# Nanobody swaps against an HTH arsR-type domain-containing protein

The target was an HTH arsR-type domain-containing protein from Actinomycetes.

Target sequence: MTRDTGAHRAAAADADQPDIDEIRLDAVLQATADPIRRHMLAVLAERGEVTAAEMNLPVTRATGSYHCRILRQAGWTYTRVRGRERYLSLRREDLDELYPGLVDAVLAAERTEQTRPR

Starting nanobody, numbered sequentially rather than by an antibody scheme: QVQLVESGGGSVQAGGSLRLSCAASGVLSDFDTIGWFRQAPGKQREFVAAIDPDEDSTYYADSVKGRFTITRDNAKNTMYLQMDSLKPEDTAVYYCNAHRDTSGGRLLRYWGQGTQVTVSS

Modelled complex:
């Protein structure tokens, strides 16, 4: 996972957030192929802007940072850095413009997945 | 629409100093991050420095830490990059940059046109 310095955090958040015309469908879809990341998206849809810690993920901090990076690089999330905290939120309007209905379909599918017998 | 305009570039000998300015047509405190990137010929654009408009927290690339200082003047909607102890490898086009998210989840990112900095040995 990324090594965390102040300059590195700001650069990583700024450098690996794609502009809307850099978002690619393959990366968007691949980012959803993980139950932790789908859970993160559901939390963000419900709560809006939160930190990774506030999502209370059942993974190590390093693994949490990896999942945040995958979502950020794919264009699913925007990361705002304030001091030492990273706040995540959904890029809903960008994704709705590119792929109408996709965000809601992924969230609906995740709700169904959570209710299915194992 | 926000416009960012850089100025203050030029030629200087190694060891010299330059001060770059970035004037914004919008309100600097409206952005989540403002900062500077640079691009040398044939290379990818790289991060140089950033400042949090509300809290004055500053961030620097390792290659410039201790030599460059980013500051801002919100009243003038201008940020500055003081570049000291310049080296030939600092030669690049320098771009100011700002970004924020809208409440609806849209990334707004703005770049200036760039200003050339040339450091001769």
């Amino acid at each position: 996972m990324t090594r965390d310095t102040g300059a590195h955090r700001a650069a990583a958040a700024d450098a690996d957030q794609p502009d809307i015309d850099e978002i690619r469908l393959d990366a968007v879809l691949q980012a959803t192929a993980d139950p932790i990341r789908r859970h993160m998206l559901a939390v963000l849809a419900e709560r809006g802007e939160v930190t990774a810690a506030e999502m209370n993920l059942p993974v190590t901090r390093a693994t949490g940072s990896y999942h945040c990076r995958i979502l950020r690089q794919a264009g699913w999330t925007y990361t705002r850095v304030r001091g030492r905290e990273r706040y995540l939120s959904l890029r809903r309007e960008d994704l709705d413009e590119l792929y109408p209905g996709l965000v809601d379909a992924v969230l609906a599918a995740e709700r169904t997945e959570q209710t299915r017998p194992r | 629409q926000v416009q960012l305009v850089e100025s203050g570039g030029g030629s200087v000998q190694a060891g010299g100093s330059l001060r770059l300015s970035c004037a914004a047509s919008g309100v600097l405190s409206d952005f989540d991050t403002i900062g500077w990137f640079r691009q040398a010929p044939g290379k990818q654009r790289e991060f140089v420095a950033a400042i949090d408009p509300d809290e004055d927290s500053t961030y620097y690339a390792d290659s410039v830490k201790g030599r460059f200082t980013i500051t801002r003047d919100n009243a003038k909607n201008t940020m500055y990059l003081q570049m000291d102890s310049l080296k030939p490898e600092d030669t690049a086009v320098y771009y100011c940059n700002a970004h924020r998210d809208t409440s609806g989840g849209r990334l707004l990112r703005y770049w200036g046109q760039g200003t050339q900095v040339t450091v001769s040995s």

All structures and changes in binding described here were predicted by computation, and none was measured.

## CDR3, CDR1 and the target's acidic residues

Step 1 made the CDR3 swaps R106N/R109G in the starting nanobody, and predicted binding was weaker. R106 had formed salt bridges with E93, D94 and E97 on a target helix. R109 had paired with target D19 and hydrogen bonded to the backbone of target D14 and Q17. The variant could not be placed reliably. Losing two positive charges beside acidic residues was a plausible cause, though the swaps were not separated. The starting nanobody remained the template, meaning the best design so far, on which each step was built and against which it was judged.

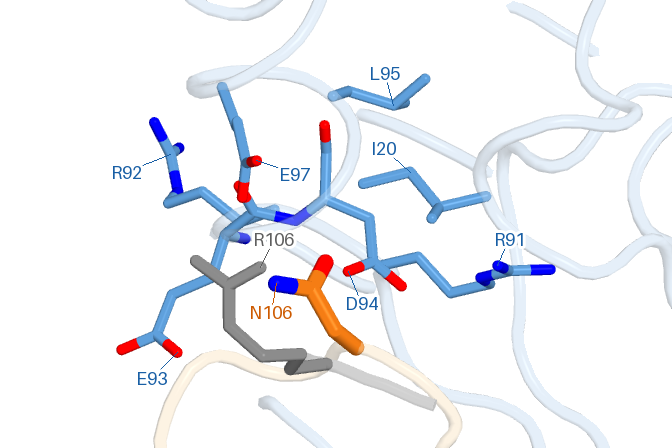
R106N overlaid on the earlier pose near target E93, D94 and E97, with the old side chain gray, the new one orange and target residues blue. Each close-up shows one of several predicted models, with close polar atoms joined by dashes; the text goes by what most predictions agree on, which may be fewer bonds.

In step 2, D32E/G104M weakened predicted binding. In the template, D32 of CDR1 hydrogen bonded to target Y78 and lay against both Y78 and R80, while G104 of CDR3 made a backbone-to-backbone hydrogen bond with target E93. Both swaps added bulk, but without a trustworthy model of the complex neither could be singled out.

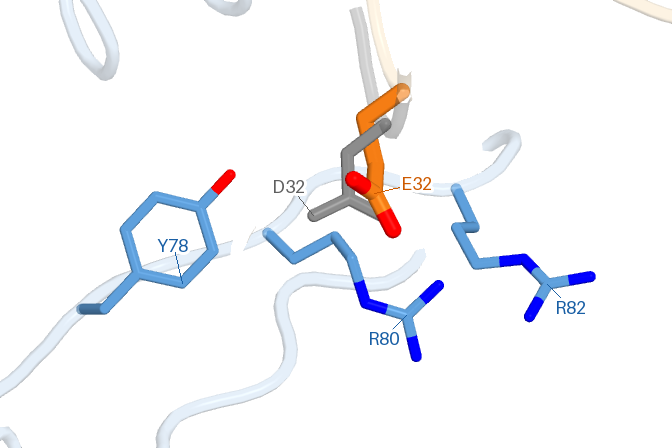
D32E beside target Y78, R80 and R82.

Step 3 tried R109Y alone, and binding was predicted to be weaker. No dependable pose emerged. Tyrosine could not replace the arginine's salt bridge to target D19, which suggested that this loop of the target preferred a flexible, positive partner.

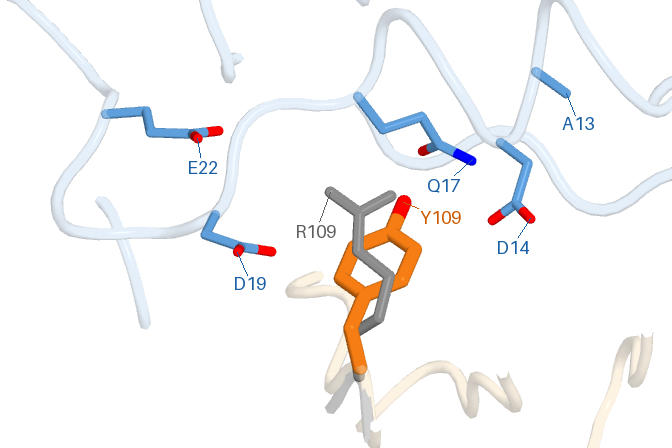
R109Y overlaid on the earlier pose near target D14, Q17 and D19.

G105N/R106Y, in step 4, gave weaker predicted binding, so the template was still the starting sequence. The backbone of G105 had hydrogen bonded to that of target R92, E93 and D94, right beside the salt bridges of R106. The variant's position was uncertain, but a new side chain could have crowded that close approach, and the tyrosine removed a complementary charge.

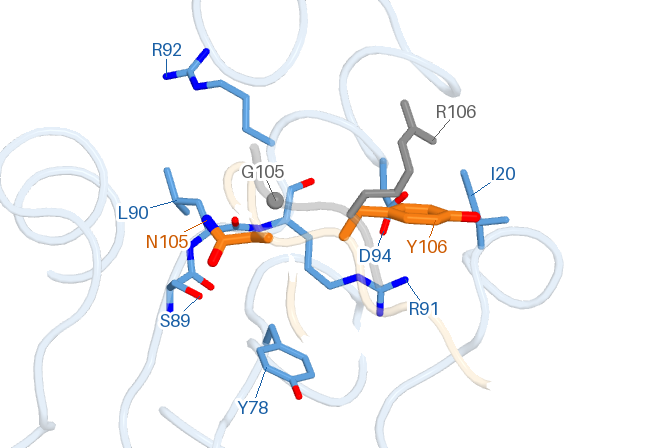
G105N/R106Y overlaid on the earlier pose near target R91, R92 and D94.

## CDR2 and the target strand at V81 and R82

Step 5 introduced D52I/E-for-D at neighbouring CDR2 positions, written D52I/D54E, and predicted binding grew stronger. Both aspartates had formed salt bridges with target R82. Afterwards I52 rested against target V81, while the longer E54 kept a salt bridge to R82 and also packed against it. Elsewhere, binder W111 gained a hydrogen bond to target D19, and binder Y59 lost one to the backbone of target G83. One hydrophobic and one acidic side chain may have matched the valine and arginine better than two acids did. The pair entered the template together.

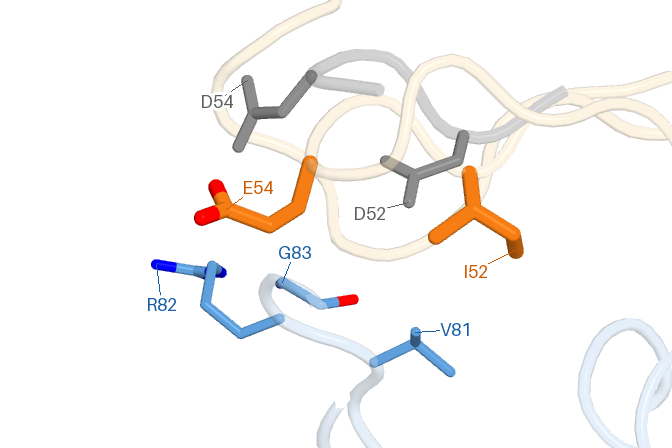
D52I/D54E near target V81, R82 and G83, with the old binder overlaid on the new pose.

## The CDR3 glycines and the edges of CDR1 and CDR2

With G104T/G105T in step 6, predicted binding was essentially unchanged. The binder shifted on the target. T104 touched target E49 and hydrogen bonded through its backbone to S89, while T105 bonded to target E93 through both backbone and side chain. Binder D101 gained hydrogen bonds to target Y78 and R80, but binder D32 lost its hold on those same residues. Gains and losses apparently balanced, and the template kept its glycines.

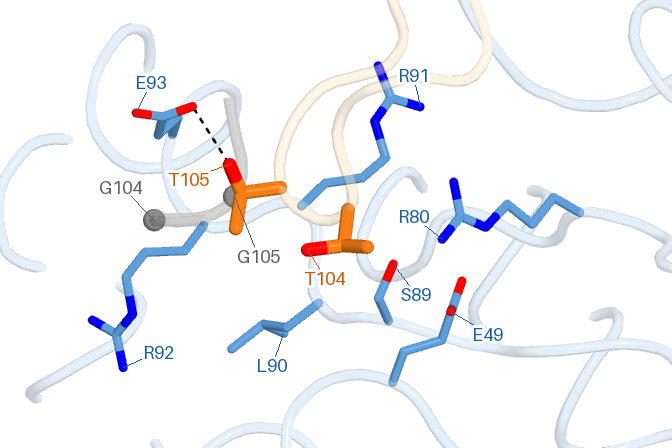
G104T/G105T with target E49, S89 and E93.

Step 7 combined E54T/G104A, and the prediction was for weaker binding. T54 had no lasting contact with the target, whereas E54 had paired with R82. A104 preserved the backbone bond to target E93, and binder D32 gained a salt bridge to target R80. The lost CDR2 contact was the most visible cost, though the alanine could also have contributed.

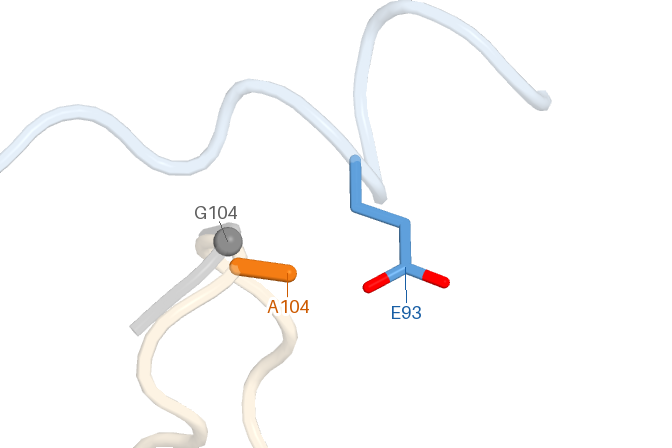
G104A next to target E93.

After T33G/E55D in step 8, predicted binding was much weaker. The old contacts did little to explain so large a drop: T33 of CDR1 had only grazed target D14, and E55 of CDR2 had been at the fringe of target V81 and G83. The variant had no reliable pose. Glycine might have loosened CDR1, or the shorter acid might have sat poorly in CDR2.

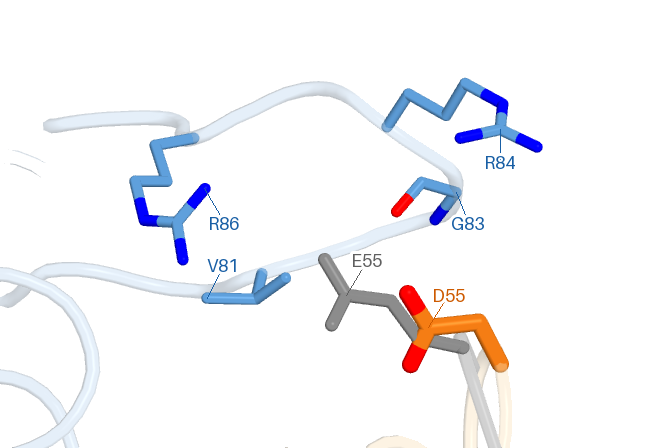
E55D overlaid on the earlier pose near target V81, G83, R84 and R86.

Step 9, the single swap G104N, weakened predicted binding. N104 retained the backbone bond to target E93 and added packing against it, so the contacts showed no obvious penalty. Glycine may have allowed a loop shape that was harder to adopt with a side chain. The threonine pair of step 6 had been tolerated, but in a shifted pose.

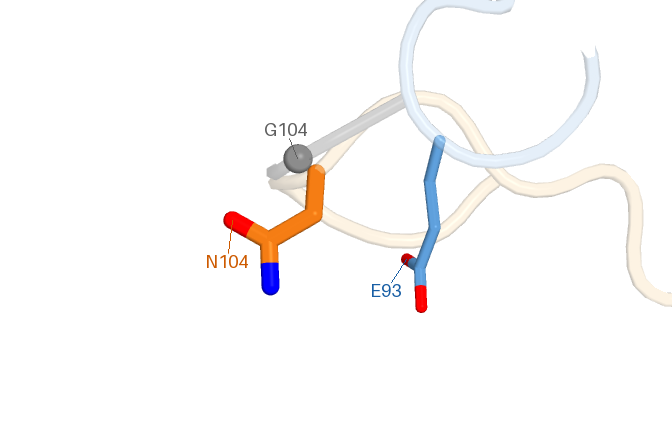
G104N next to target E93.

Step 10 made T33N in CDR1, which strengthened predicted binding and was carried into the template. Like the threonine, N33 only brushed target D14. Framework residue F47 gained packing against target A12, while binder H99 lost its hydrogen bond to target Y78. The benefit may have come from a small change in seating against the target helix, since no direct contact accounted for it.

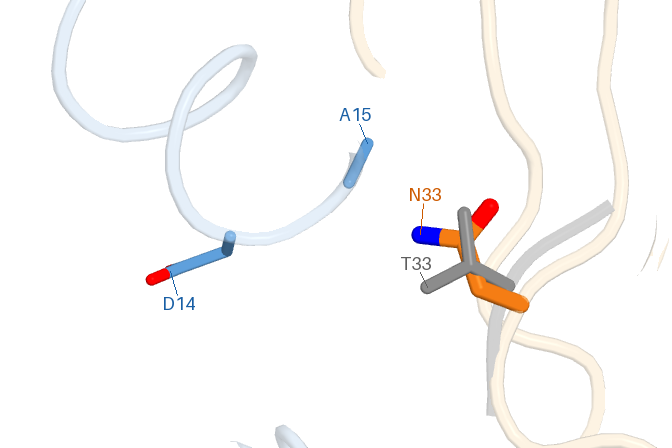
T33N beside target D14 and A15.

E55T, in step 11, left predicted binding about where it was. In the current template, E55 lay against target R82 and hydrogen bonded to the backbone of G83. T55 scarcely reached G83, and binder E54 also lost its salt bridge to R82. These polar contacts therefore seemed to add little net benefit, perhaps because water competed for them. The swap was not kept.

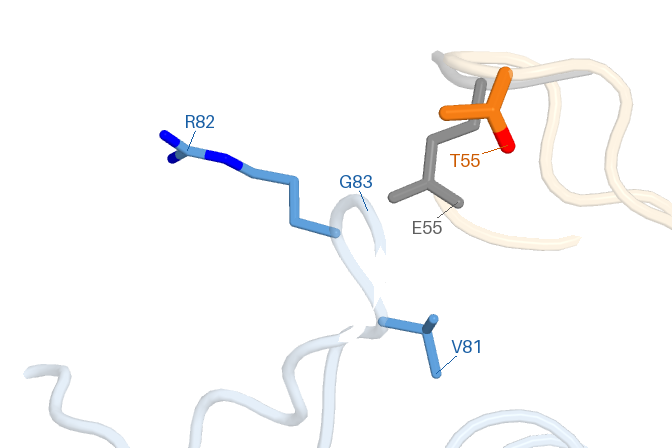
E55T with target V81, R82 and G83.

Step 12 tested N33F, with no appreciable change in predicted binding. Despite its size, the ring made only glancing contact with target A11 and D14. The position appeared to have room for bulk but no pocket to reward it, and N33 stayed.

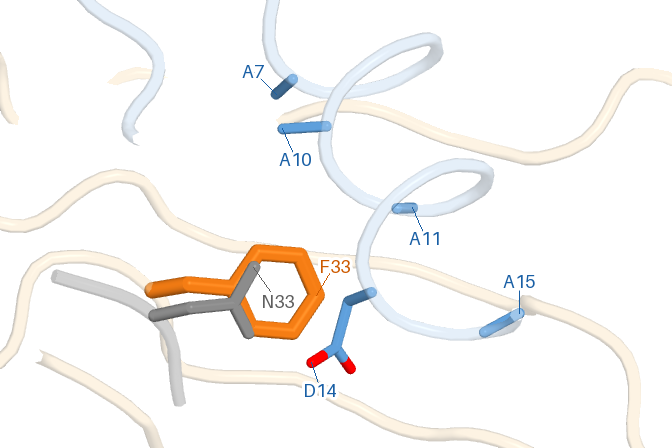
N33F near target A11, D14 and A15.

In step 13, G105S made predicted binding much weaker. G105 had bonded to the backbone of target E93 and D94. S105 bonded instead to that of R92 and E93 and pressed against E93, while neighbouring G104 lost its own backbone bond. Binder F47 also left target A12, and hydrogen bonds regained by binder H99 and R109 did not compensate. Even a small side chain seemed to upset the backbone pairing in this pose. Threonine had been neutral here only alongside a second swap and a repositioned binder.

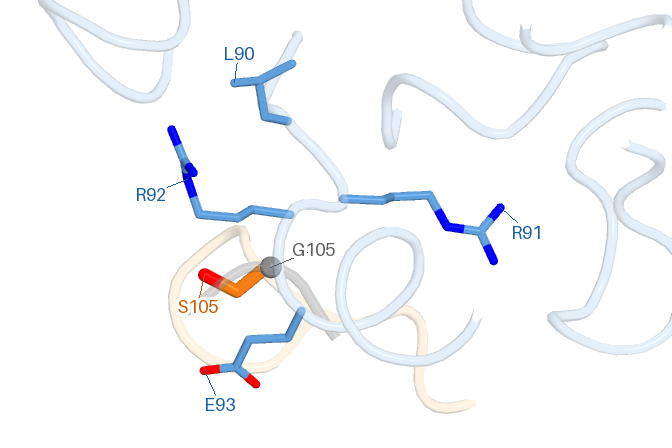
G105S with target L90, R91, R92 and E93.

## Around target Y78 and the alanine-rich helix

Step 14 made the CDR3 swap D101G, and predicted binding was stronger. D101 had packed against target Y78 and hydrogen bonded to S89. G101 gave up both contacts and bonded to Y78 through its backbone. Removing the carboxylate may have spared the cost of partly burying a charge, or let the loop settle more comfortably. G101 joined the template.

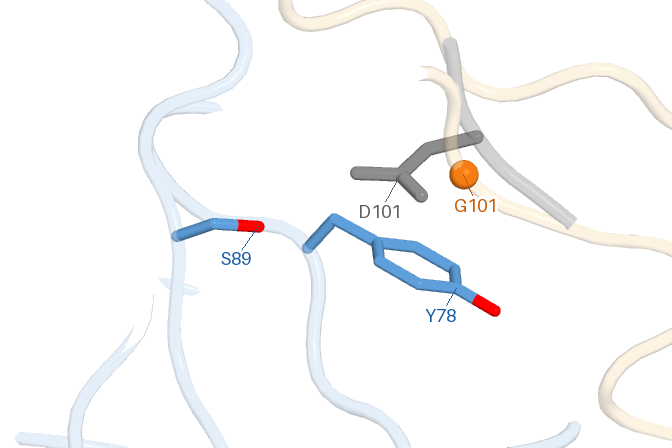
D101G beside target Y78 and S89.

For Y59E in step 15, predicted binding held level. This CDR2 side chain moved its contact from target A7 to A11, one helical turn along. Those alanines offered a small nonpolar surface and no partner for a charge, which may explain the lack of preference. The template retained Y59.

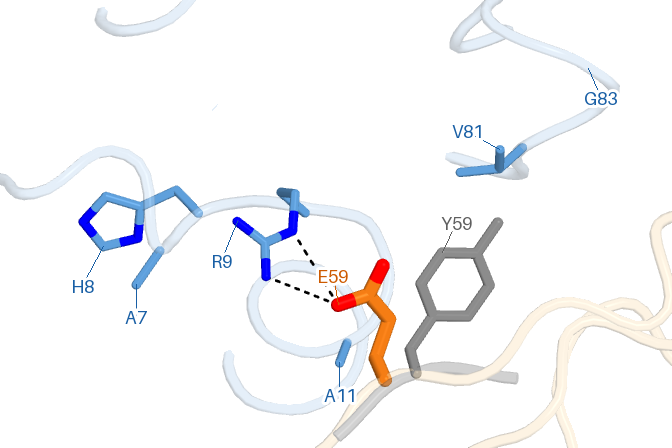
Y59E near target A7, H8, R9 and A11.

## The target loops at G83 and D19, and the acidic helix

Step 16 paired E55V/R109K and yielded stronger predicted binding, so both swaps were carried forward. V55 packed against target G83, replacing the glutamate's hydrogen bond there and its contact with R82. K109 kept the bond to the backbone of target Q17 and lay against D19, without the arginine's salt bridge. Binder E54 turned from target R82 to the backbone of G83, binder D32 gained a salt bridge to target R80, and binder L107 reached target Q17. Neither swap was made alone, so the credit could not be divided. Unlike the glycine and tyrosine tried earlier, lysine preserved the positive charge at 109.

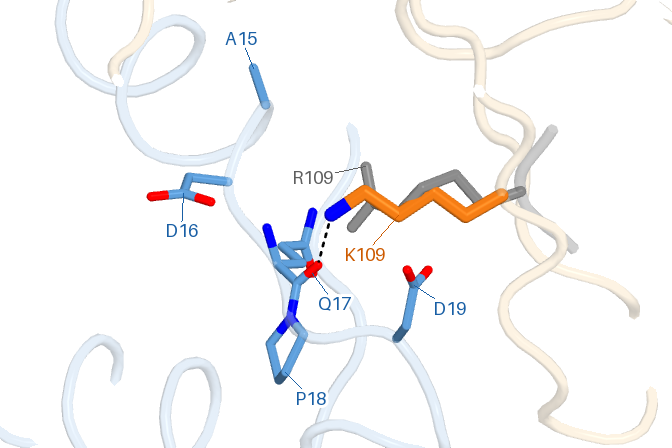
R109K with target D16, Q17, P18 and D19.

With V55D in step 17, predicted binding weakened, and V55 stayed. D55 took over the hydrogen bond to the backbone of target G83, and binder E54 returned to its salt bridge with target R82. The backbone of binder Y60 gained a bond to target H8, but binder D32 lost its salt bridge to target R80. The comparison suggested that a compact nonpolar group suited this spot better than a short acid, even one with a hydrogen bond partner.

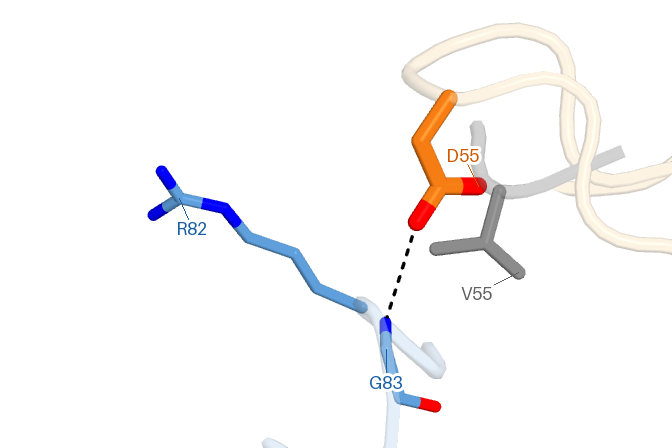
V55D beside target R82 and G83.

Step 18 made R106Y on its own, and predicted binding was far weaker. The tyrosine still lay against target E93 and D94, but the salt bridges to E93, D94 and E97 were gone, as was the backbone bond from binder G104 to E93. Packing evidently could not stand in for charge on this acidic helix, in keeping with steps 1 and 4.

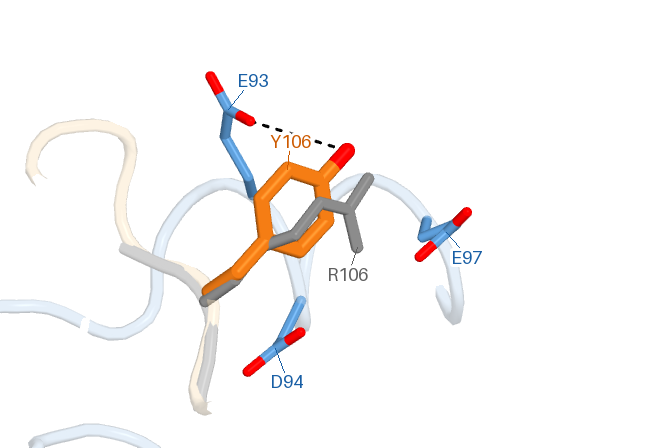
R106Y with target E93, D94 and E97.

## The whole interface

The best design was the template from step 16, carrying T33N/D52I/D54E/E55V/D101G/R109K. Its predicted binding was far stronger than that of the starting nanobody, and its interface was modelled with confidence.

Final sequence: QVQLVESGGGSVQAGGSLRLSCAASGVLSDFDNIGWFRQAPGKQREFVAAIIPEVDSTYYADSVKGRFTITRDNAKNTMYLQMDSLKPEDTAVYYCNAHRGTSGGRLLKYWGQGTQVTVSS

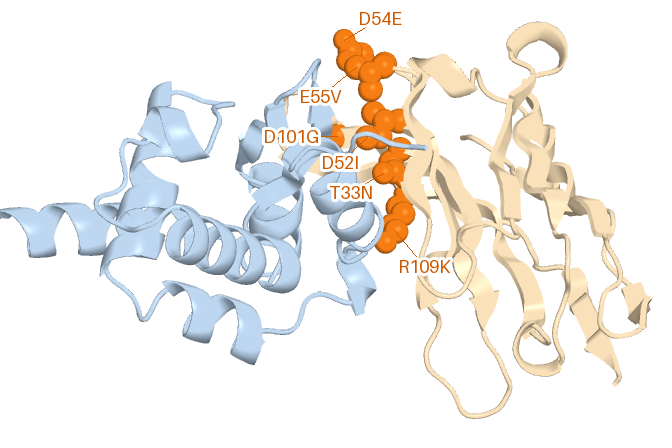
The final complex, with the target pale blue, the binder pale orange and side chains that differ from the start as orange spheres.

The predictions favored a binder whose CDR3 met the target's acidic helix with both charge and backbone. That meant arginine at 106 facing target E93, D94 and E97, and glycines at 104 and 105 for close backbone pairing. A positive residue at 109 suited the target loop at Q17 and D19. Around target Y78, the best design used D32, H99, L107 and the backbone of a glycine at 101, although H99 and L107 were never varied.

In CDR2, the favored combination placed nonpolar I52 and V55 against target V81 and G83, with glutamate at 54. Asparagine at 33 did better than threonine and about as well as phenylalanine. Together with framework F37 and F47, it covered target A15.

The predictions argued against removing the positive charge at 106 or 109, adding a side chain to just one of the glycines at 104 and 105, and placing aspartate at 55 or 101. Extra polar contacts were no guarantee of stronger predicted binding, since several favored swaps gave up a salt bridge or a side-chain hydrogen bond.